# Antibody Fv design against an amino acid permease-associated region

The target is the amino acid permease-associated region from Euzebya, possibly a single domain of it.

Target sequence: MPRYLVVANLTLGGEHLLEVLRERAEDPEARFHVLAPTSAAPDGFHMHDEEEATIDAHRRLKESMRRFGELGVKEVTGELGSSRPNDAIGDVIRANSHDTFDEIILSTLPAGPSKWIAMDLPRRVERSHGIPVTHLEAPKS

Starting Fv, numbered sequentially along each chain: VH: EVQLQQSGVELVRAGSSVKMSCKASGYTDTDFIINWVKQRPGQGLEWIGYNDFEDNIRAYNEKFKGKTTLTVDKSSSTAYMQLRSLTSEDSAVYFCARSLGDELIGVMDYWGQGTTLTVSS VL: DIQMTQIPSSLSASLGDRVSISCRASQDVSNSVNWYQQKPDGTIKLLIYFASNLQSGVPSRFSGSGSGTDYSLTISNLEQEDIATYFCQQSNYYPFTFGGGTKLEIK

Structure prediction before any mutation:
Amino acid sequence: MPRYLVVANLTLGGEHLLEVLRERAEDPEARFHVLAPTSAAPDGFHMHDEEEATIDAHRRLKESMRRFGELGVKEVTGELGSSRPNDAIGDVIRANSHDTFDEIILSTLPAGPSKWIAMDLPRRVERSHGIPVTHLEAPKS
Amino acid sequence: EVQLQQSGVELVRAGSSVKMSCKASGYTDTDFIINWVKQRPGQGLEWIGYNDFEDNIRAYNEKFKGKTTLTVDKSSSTAYMQLRSLTSEDSAVYFCARSLGDELIGVMDYWGQGTTLTVSS
Amino acid sequence: DIQMTQIPSSLSASLGDRVSISCRASQDVSNSVNWYQQKPDGTIKLLIYFASNLQSGVPSRFSGSGSGTDYSLTISNLEQEDIATYFCQQSNYYPFTFGGGTKLEIK
């Protein structure tokens, strides 16, 4: 049974991510675990999110899990993680050593604004854990 | 009326683990959060983390992440907090407290009575 | 972490008095400030949420105000049952954080 670690925060609601998960959900035995690394103040919660009446990280994750569950997969679980995304991913992988992931789907902002791309997160994760990483960039608005 | 009933007093030895419980009743909707809060004697309150009761989404204060495991058992309406590698710094009263979801997350509208933990060396 | 500075740490007042407790956040918390009462027996209840909303069942002599970084709890017409420790708390940022508390005594 394929198990996917879906890593995203601001892009959790994106249609590009949902389309990829819909493809994976063609196997009804697929299982998703959704990890939303949080941003720490002051960088992550800088005035932009608050001024836009941004959805709380918990609310964003919960709504995304509902949408992913509607794809008809066997299981959708989720958690909020460390503000440092490589640490958050490592924590989740270690906590699931007895039910490992077959693929990591890493959804990021586009290359310009994405701090995760700037830190080379997709490559770091694949090398650190030996799990295939599928990197999805959100479309530019 | 929503009620949160916590497990009783715990006296444990340093280095061991403890698991305390918080049973929720009197609610009509399972879309709520159980927070855990620490109060050392004569001191203020410190937020530990929470579980979303319906979906078991977890959030932790980074200070407690390696110390604490938060879980829920939806069938028994009970949230659990496990503390491990106990030291005297863990001696405190531990409260569970409910929040409604969405914009009220972290607004703790109903509180349990507290579980007193004493860690002996 | 957001620091919540609560003043005063203790307060002594007479029945019927009006008192105010101050809470200052280390940065703007967008009115996500809540107030709790801890009775001498240790039980805790919510009084005010989101800066100024009175929780159901709480007497109207309690009120909250403030914005940005500065918030206050006001208790008018003090009663004997108001002997307690009061805490402010912000819920806008993780981790949620509390003020140091204000112990209220009736003289």
């Amino acid at each position: 049974m394929p198990r996917y670690l879906v890593v995203a925060n601001l892009t959790l609601g994106g249609e590009h991510l949902l389309e990829v998960l819909r493809e994976r959900a063609e196997d009804p035995e697929a299982r998703f675990h959704v990890l939303a690394p949080t941003s720490a103040a002051p960088d992550g919660f800088h005035m932009h999110d608050e001024e836009e009446a941004t959805i709380d990280a918990h609310r964003r994750l919960k709504e995304s899990m509902r949408r992913f569950g509607e794809l008809g997969v066997k299981e959708v679980t989720g958690e909020l993680g460390s503000s440092r995304p490589n640490d958050a991913i490592g924590d989740v992988i270690r906590a699931n050593s007895h039910d490992t992931f077959d693929e990591i789907i890493l959804s990021t902002l586009p290359a310009g604004p994405s701090k995760w791309i700037a830190m080379d997160l997709p490559r770091r994760v694949e090398r650190s854990h030996g799990i295939p990483v599928t990197h999805l960039e959100a479309p530019k608005s | 009326e929503v009620q949160l009933q916590q497990s009783g007093v715990e006296l444990v030895r340093a280095g061991s683990s403890v698991k305390m419980s918080c049973k929720a009743s009197g609610y009509t909707d399972t879309d709520f959060i159980i927070n855990w809060v620490k109060q050392r004697p004569g001191q203020g309150l410190e937020w530990i983390g929470y579980n979303d009761f319906e979906d078991n989404i977890r959030a932790y204060n980074e200070k407690f992440k390696g110390k604490t495991t938060l879980t829920v058992d939806k069938s028994s309406s009970t949230a659990y907090m496990q503390l491990r590698s106990l030291t005297s710094e863990d001696s405190a009263v531990y409260f569970c407290a409910r929040s409604l979801g969405d914009e009220l997350i972290g607004v703790m509208d109903y509180w349990g009575q507290g579980t007193t933990l004493t860690v002996s060396s | 972490d957001i620091q919540m500075t609560q003043i005063p740490s203790s307060l002594s007042a007479s029945l019927g008095d009006r008192v105010s407790i101050s809470c200052r956040a280390s940065q703007d918390v967008s009115n996500s400030v809540n107030w709790y009462q801890q009775k001498p027996d240790g039980t805790i209840k919510l009084l005010i949420y989101f800066a100024s909303n009175l929780q159901s069942g709480v007497p109207s002599r309690f009120s909250g105000s403030g914005s940005g970084t500065d918030y206050s709890l006001t208790i008018s017409n003090l009663e004997q049952e108001d002997i307690a420790t009061y805490f402010c708390q912000q819920s806008n940022y993780y981790p949620f954080t509390f003020g140091g508390g204000t112990k209220l005594e009736i003289k």

All structures and binding outcomes here are computed predictions, and none comes from an assay.

## The heavy-chain loops

VH Ile33→Phe is predicted to bind more weakly than the starting design. Neither version can be placed reliably on the target, so no contact explains the effect of this larger CDR-H1 residue.

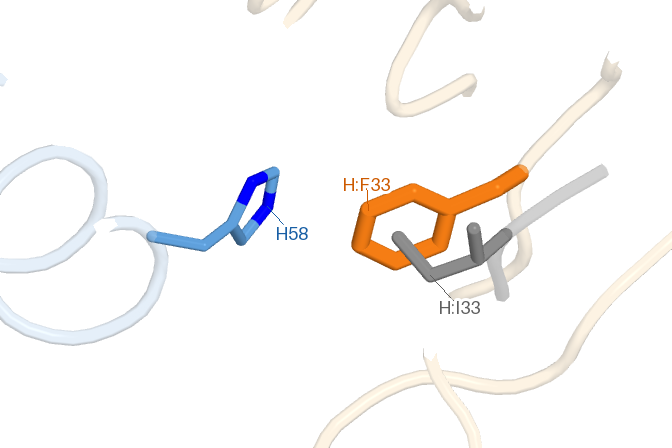
VH Ile33→Phe near target His58, with the old side chain gray, the new one orange and the target residue blue. The close-ups each come from a single predicted structure, whose polar contacts are dashed; a bond that most other predictions lack is treated as absent in the text.

VH Asp31→Tyr + VH Glu54→Tyr + VH Asp102→Trp is predicted to destabilize the complex. Exchanging an acid for an aromatic residue in each heavy-chain loop leaves the binding geometry uncertain.

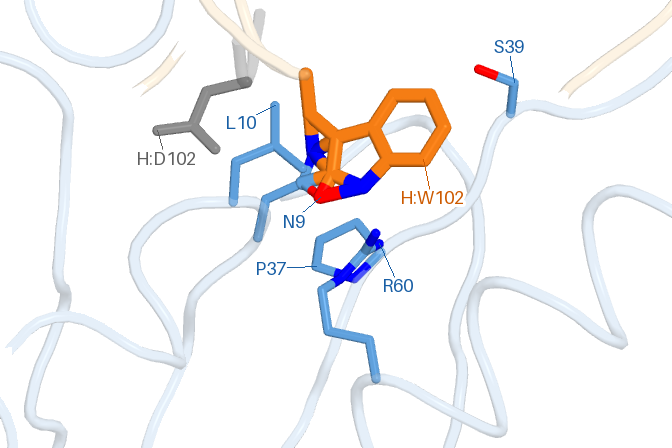
VH Asp102→Trp with target Asn9, Leu10, Pro37, Ser39 and Arg60, the old binder overlaid on the new pose.

With VH Tyr50→Gln + VH Arg58→Met, predicted binding is again weaker than at the start. CDR-H2 gives up a ring and a positive charge, but the model is too uncertain to assign either a partner.

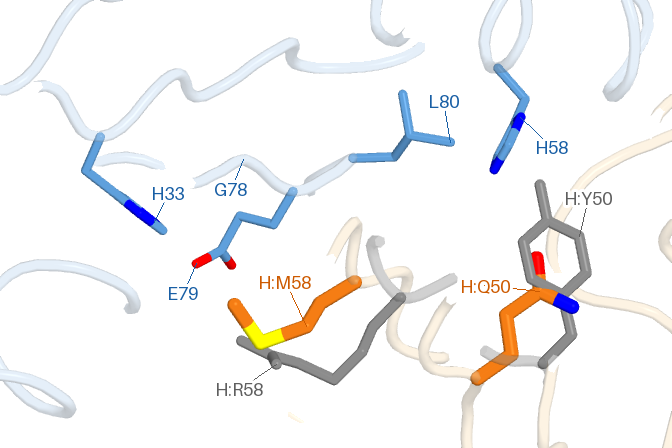
VH Tyr50→Gln + VH Arg58→Met with target His33, His58 and Gly78 to Leu80.

VH Asp55→Glu is also predicted to bind more weakly. It lengthens the acid by one methylene without yielding a dependable structure, so the starting design stays.

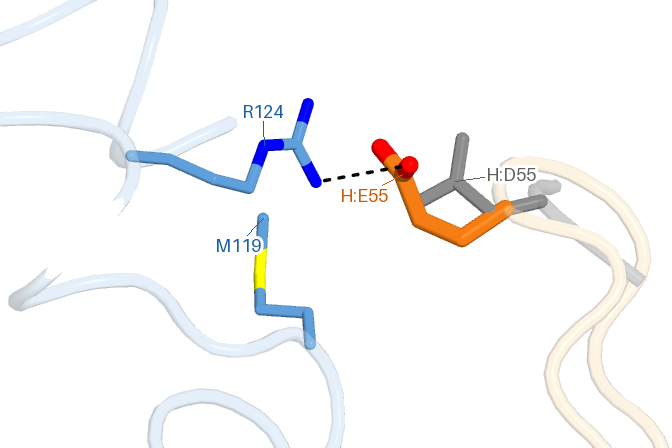
VH Asp55→Glu with target Met119 and Arg124, the old binder overlaid on the new pose.

VH Leu100→Gly is predicted to stabilize the complex and becomes the best design so far. The Fv now has a credible placement, with CDR-H2 against the target helix bearing His58 and Lys62, and CDR-L3 near target Thr54 and Ile55. The glycine itself makes no lasting contact. Its benefit is probably indirect, perhaps through removing bulk or allowing CDR-H3 a different backbone shape.

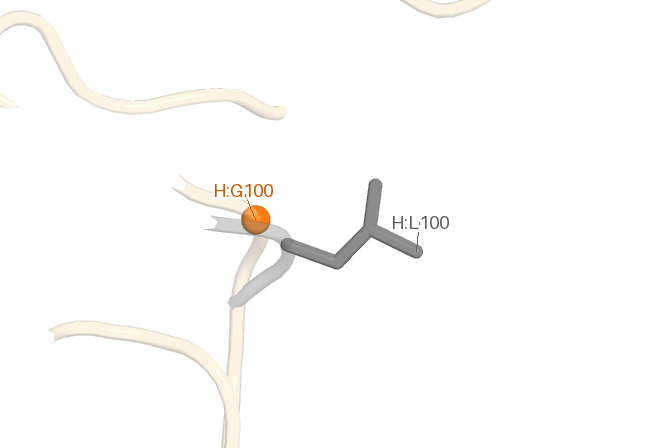
VH Leu100→Gly, with no target residue near enough to draw.

## Around the target's Thr54 and His58

VH Ile33→Phe + VH Glu54→Lys + VL Ser91→Phe is predicted to bind more weakly than the best design so far. VH Phe33 rests against target His58, which isoleucine only grazes, and VH position 54 stays out of contact. VL position 91 trades a glancing contact with target Ile55 for a backbone hydrogen bond to Thr54, and other contacts form around target Ala53 and Thr54. However, VH Asp52 loses its hydrogen bond and packing with target His58, and VH Ile57 leaves target Leu61. These CDR-H2 losses may outweigh the gains.

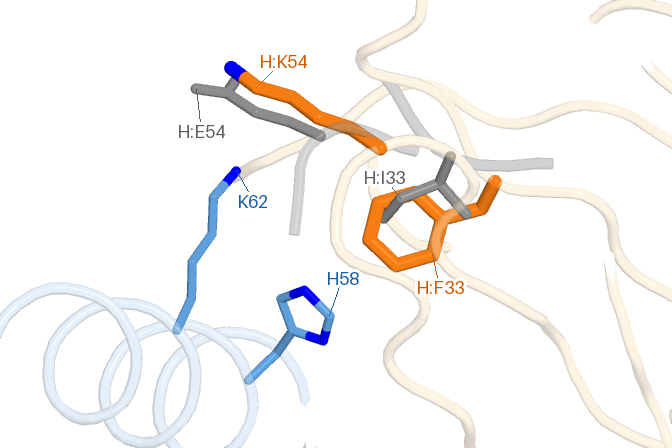
VH Ile33→Phe + VH Glu54→Lys with target His58 and Lys62.

VH Asp52→Phe + VH Ala59→Ile + VL Asn92→Ile is predicted to destabilize the complex severely. Beforehand, VH Asp52 hydrogen-bonds to target His58 and pairs with Lys62, VH Ala59 lies against target Leu80, and VL Asn92 bonds backbone to backbone with target Ile55. The variant has no reliable placement. Phenylalanine cannot replace the acid's polar interactions, and isoleucine may crowd the alanine's site, though the effects cannot be separated.

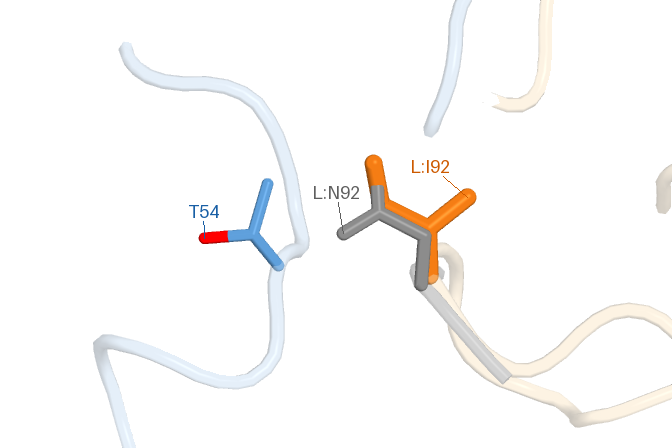
VL Asn92→Ile near target Thr54, the variant superimposed on the earlier pose.

Much weaker binding is predicted for VH Ile57→Val + VH Ile105→Val + VL Phe96→Trp. In the best design so far, VH Ile57 nestles among target His58, Leu61, Lys62 and Met65, VH Ile105 meets target His58, and VL Phe96 meets target Ile55. Shortening two side chains while enlarging the third may spoil that fit, but the new geometry is too uncertain to tell.

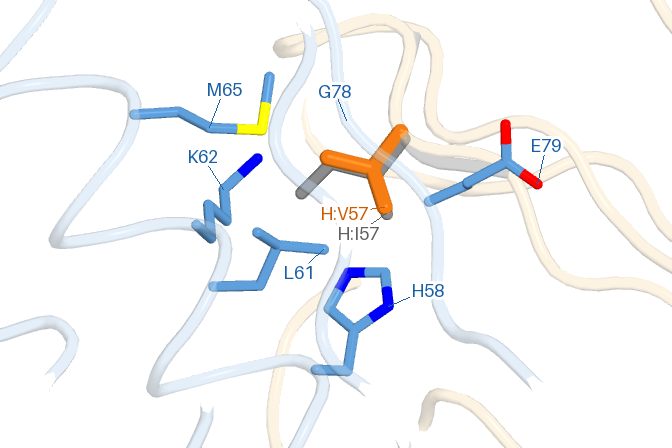
VH Ile57→Val with target His58, Leu61, Lys62 and Met65, the variant superimposed on the earlier pose.

VH Glu54→Lys + VH Leu104→Lys + VL Asn92→Arg is predicted to bind more tightly, and all three mutations are carried forward. Neither VH position holds a steady contact before or after. VL position 92 shifts its backbone hydrogen bonding from target Ile55 to Thr54 and, along with VL Tyr93, now leans on target Ala53. VL Phe96 also moves to target Thr54, while VH Glu62 gains a hydrogen bond to the backbone of target Ser83. CDR-L3 may be better seated, and added positive charge may suit this acidic target, but no single mutation can take the credit.

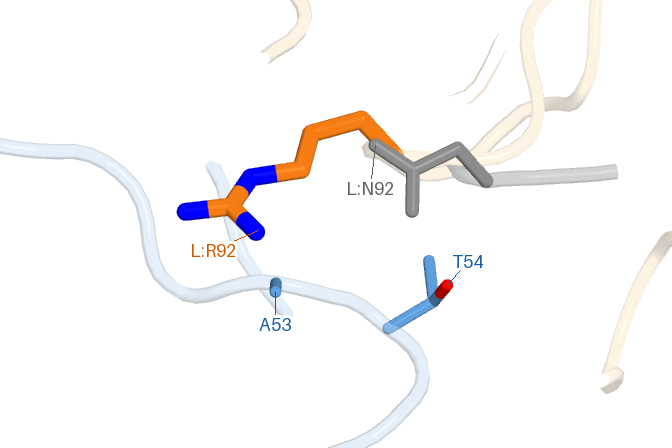
VL Asn92→Arg with target Ala53 and Thr54.

## CDR-H2 beside the target helix and strand

VH Tyr50→Trp is predicted to destabilize the complex greatly. Tyrosine both touches and hydrogen-bonds to target His58, whereas the tryptophan variant has no well-defined binding mode. The wider indole probably does not fit here.

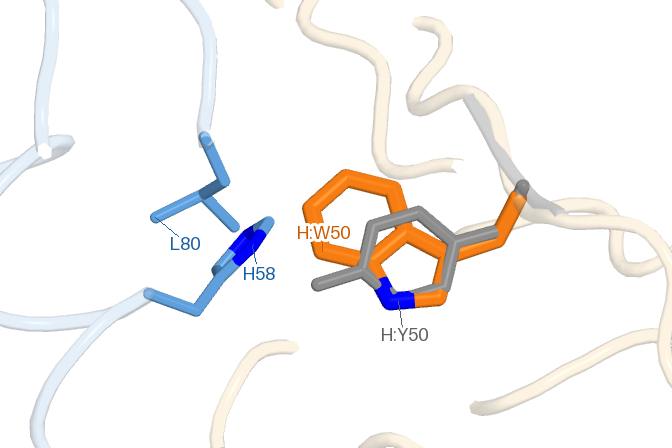
VH Tyr50→Trp with target His58 and Leu80, the variant superimposed on the earlier pose.

Tighter binding is predicted for VH Asp55→Asn, which joins the best design so far. The amide still lies against target Lys62 but gives up the salt bridge. VH Asp31 also loses its salt bridge to that lysine, and target His58 loses a hydrogen bond from VH Tyr50 and packing from VH Asp52. These losses do not explain the gain. One possibility is that a neutral residue is easier to bury near other binder acids.

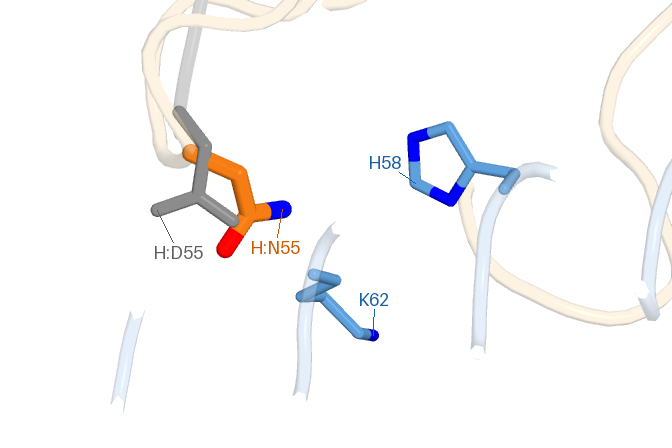
VH Asp55→Asn with target His58 and Lys62.

VH Arg58→Ile + VL Gln27→Thr is predicted to stabilize the complex, and both mutations are kept. With either side chain, VH position 58 forms backbone hydrogen bonds with target Gly78 and Leu80, as neighboring β-strands do. VL position 27 loses only a marginal contact with target Glu51. Isoleucine's preference for an extended backbone may support the strand pairing, although its effect is not isolated.

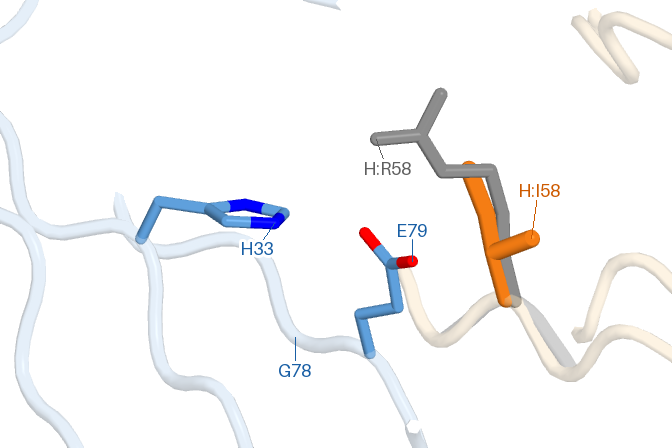
VH Arg58→Ile with target His33, Gly78 and Glu79.

## CDR-L3 and the neighbors of target Lys62

VL Phe96→Tyr leaves predicted binding essentially unchanged and is not adopted. Both rings sit against target Thr54. VL Ser91 loses its backbone hydrogen bond to that residue, possibly offset by new packing of VH Glu62 with target Ser83 and VH Ile105 with target Ile55.

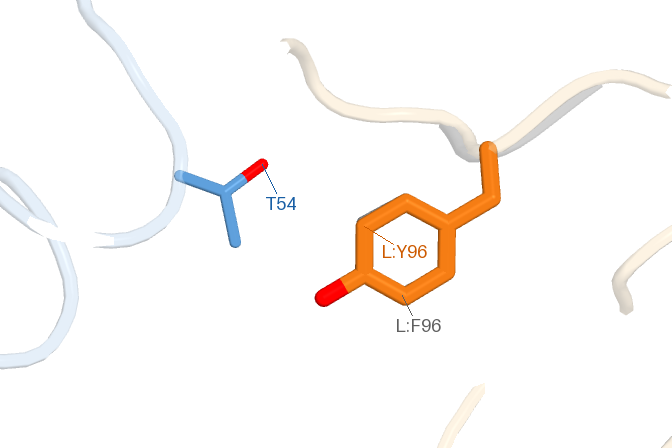
VL Phe96→Tyr beside target Thr54.

VH Asn55→Arg is predicted to bind far more weakly. Asparagine rests against target Lys62, so a long, positive replacement plausibly brings crowding and repulsion. The variant cannot be placed well enough to confirm this.

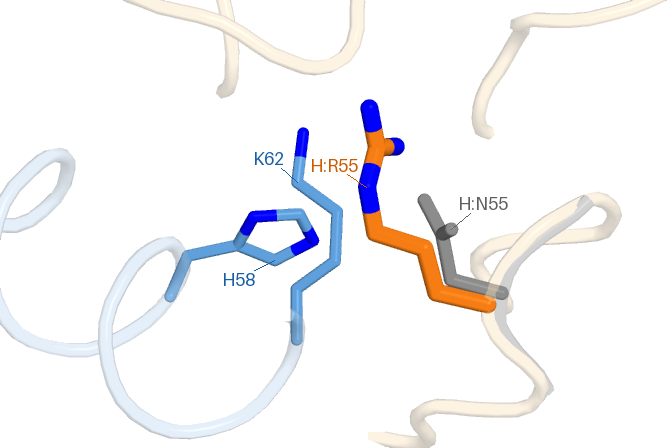
VH Asn55→Arg with target His58 and Lys62, the variant superimposed on the earlier pose.

VH Asn55→Leu + VL Tyr94→Lys is predicted to destabilize the complex. Leucine keeps the contact with target Lys62. VL Lys94 replaces the ring's packing against target Thr38, Thr54 and Leu80 with hydrogen bonds to Thr54 and the Gly81 backbone. VH Asp31 and VH Tyr50 regain their bonds to the target helix, but VH Asn56 loses target Thr77 and Gly78, and VH Tyr60 loses target Glu79. The added polar contacts seem not to repay the lost ring and looser strand pairing.

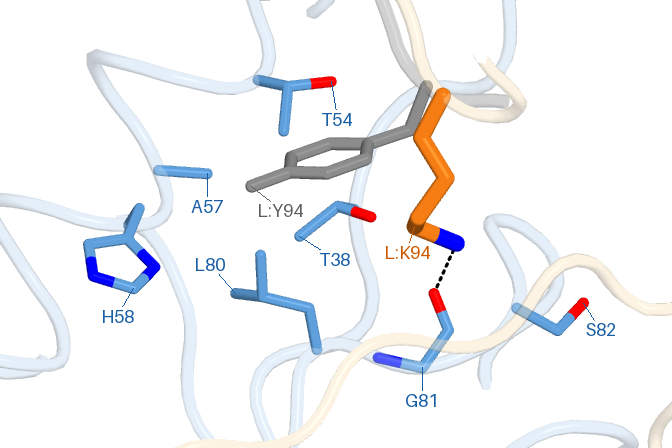
VL Tyr94→Lys with target residues including Thr38, Thr54, Leu80 and Gly81.

For VH Tyr50→Ser + VL Tyr94→His + VL Phe96→Thr, the prediction is weaker binding. VH Tyr50 only brushes target His58 and Leu80 by this stage, and serine makes no steady contact. VL His94 has a backbone hydrogen bond to target Thr54 but lacks tyrosine's packing. Target Thr54 also loses its contact with VL position 96 and backbone hydrogen bonds from VL Ser91 and VL Tyr93. The larger rings may therefore help seat the whole loop.

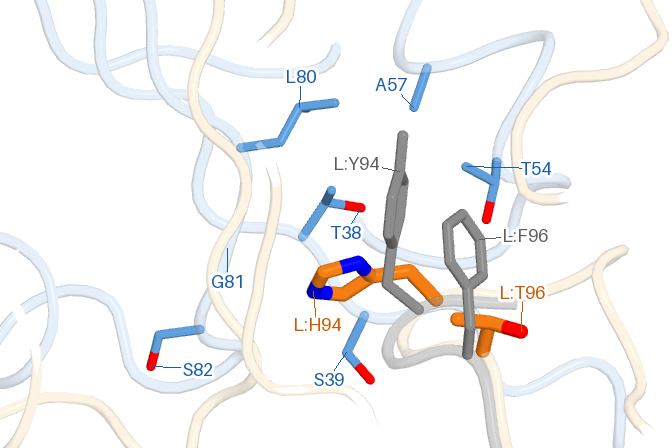
VL Tyr94→His + VL Phe96→Thr with target residues including Thr38, Thr54 and Leu80.

VH Ile58→Arg + VH Asp102→Gly + VL Arg92→Gln is predicted to destabilize the complex sharply. It removes the salt bridge from VH Asp102 to target Lys62 and alters two residues that bond through their backbones: VH Ile58 with target Gly78 and Leu80, and VL Arg92 with target Thr54. No trustworthy placement emerges, and any of the three mutations could contribute.

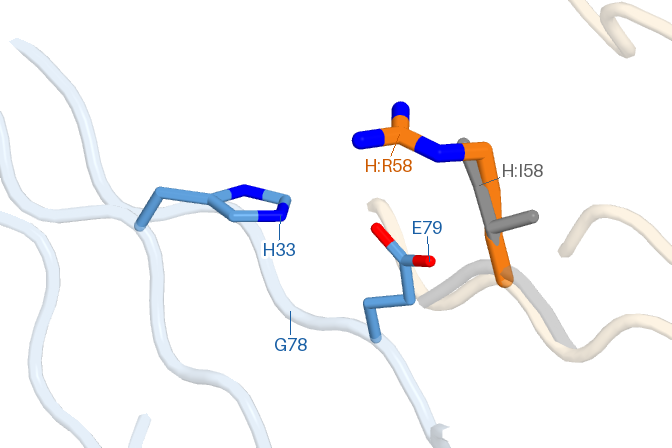
VH Ile58→Arg with target His33, Gly78 and Glu79, the variant superimposed on the earlier pose.

## The whole interface

The best design overall carries VH Glu54→Lys + VH Asp55→Asn + VH Arg58→Ile + VH Leu100→Gly + VH Leu104→Lys + VL Gln27→Thr + VL Asn92→Arg. It is predicted to bind far more tightly than the start, with a confidently modelled interface.

Final sequence: VH: EVQLQQSGVELVRAGSSVKMSCKASGYTDTDFIINWVKQRPGQGLEWIGYNDFKNNIIAYNEKFKGKTTLTVDKSSSTAYMQLRSLTSEDSAVYFCARSGGDEKIGVMDYWGQGTTLTVSS VL: DIQMTQIPSSLSASLGDRVSISCRASTDVSNSVNWYQQKPDGTIKLLIYFASNLQSGVPSRFSGSGSGTDYSLTISNLEQEDIATYFCQQSRYYPFTFGGGTKLEIK

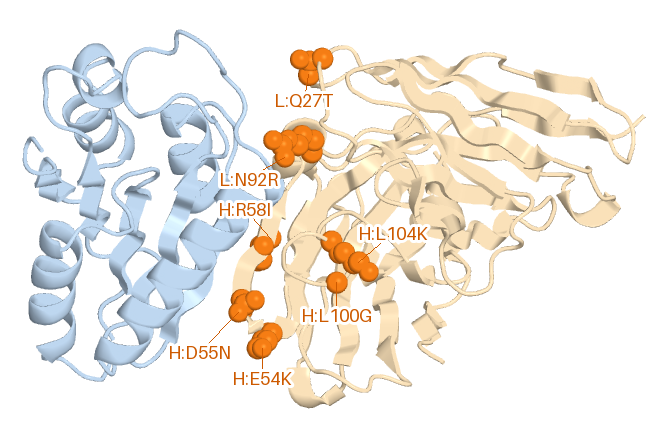
The final complex, with the target pale blue, the binder pale orange and side chains that differ from the start as orange spheres.

The predictions favor a binder that engages the target's strand and helix together. Along the strand, the backbones of VH Asn56 and VH Ile58 pair with target Gly78 and Leu80, with a small VH Ala59 alongside. The framework extends this surface: VH Tyr60 and VH Lys65 meet target Glu79, and VH Glu62 hydrogen-bonds to target Ser82.

On the helix, the favored arrangement has hydrophobic VH Ile57 and VH Ile105 around target His58, which hydrogen-bonds to VH Asp52. Target Lys62 takes an acidic partner in VH Asp102 and a compact, neutral neighbor in VH Asn55. Target Thr54 is held by backbone bonds from VL positions 91 to 93 and by rings, namely VL Tyr94 and either phenylalanine or tyrosine at VL position 96. Glycine is preferred over leucine at VH position 100, despite making no steady contact.

The predictions argue most clearly against tryptophan at VH position 50 and arginine at VH position 55. With less certainty, because the mutations come in groups, they also disfavor adding bulk at VH positions 52 and 59, shortening the helix-facing isoleucines, removing the acid at VH position 102, and putting smaller or charged residues at VL positions 94 and 96.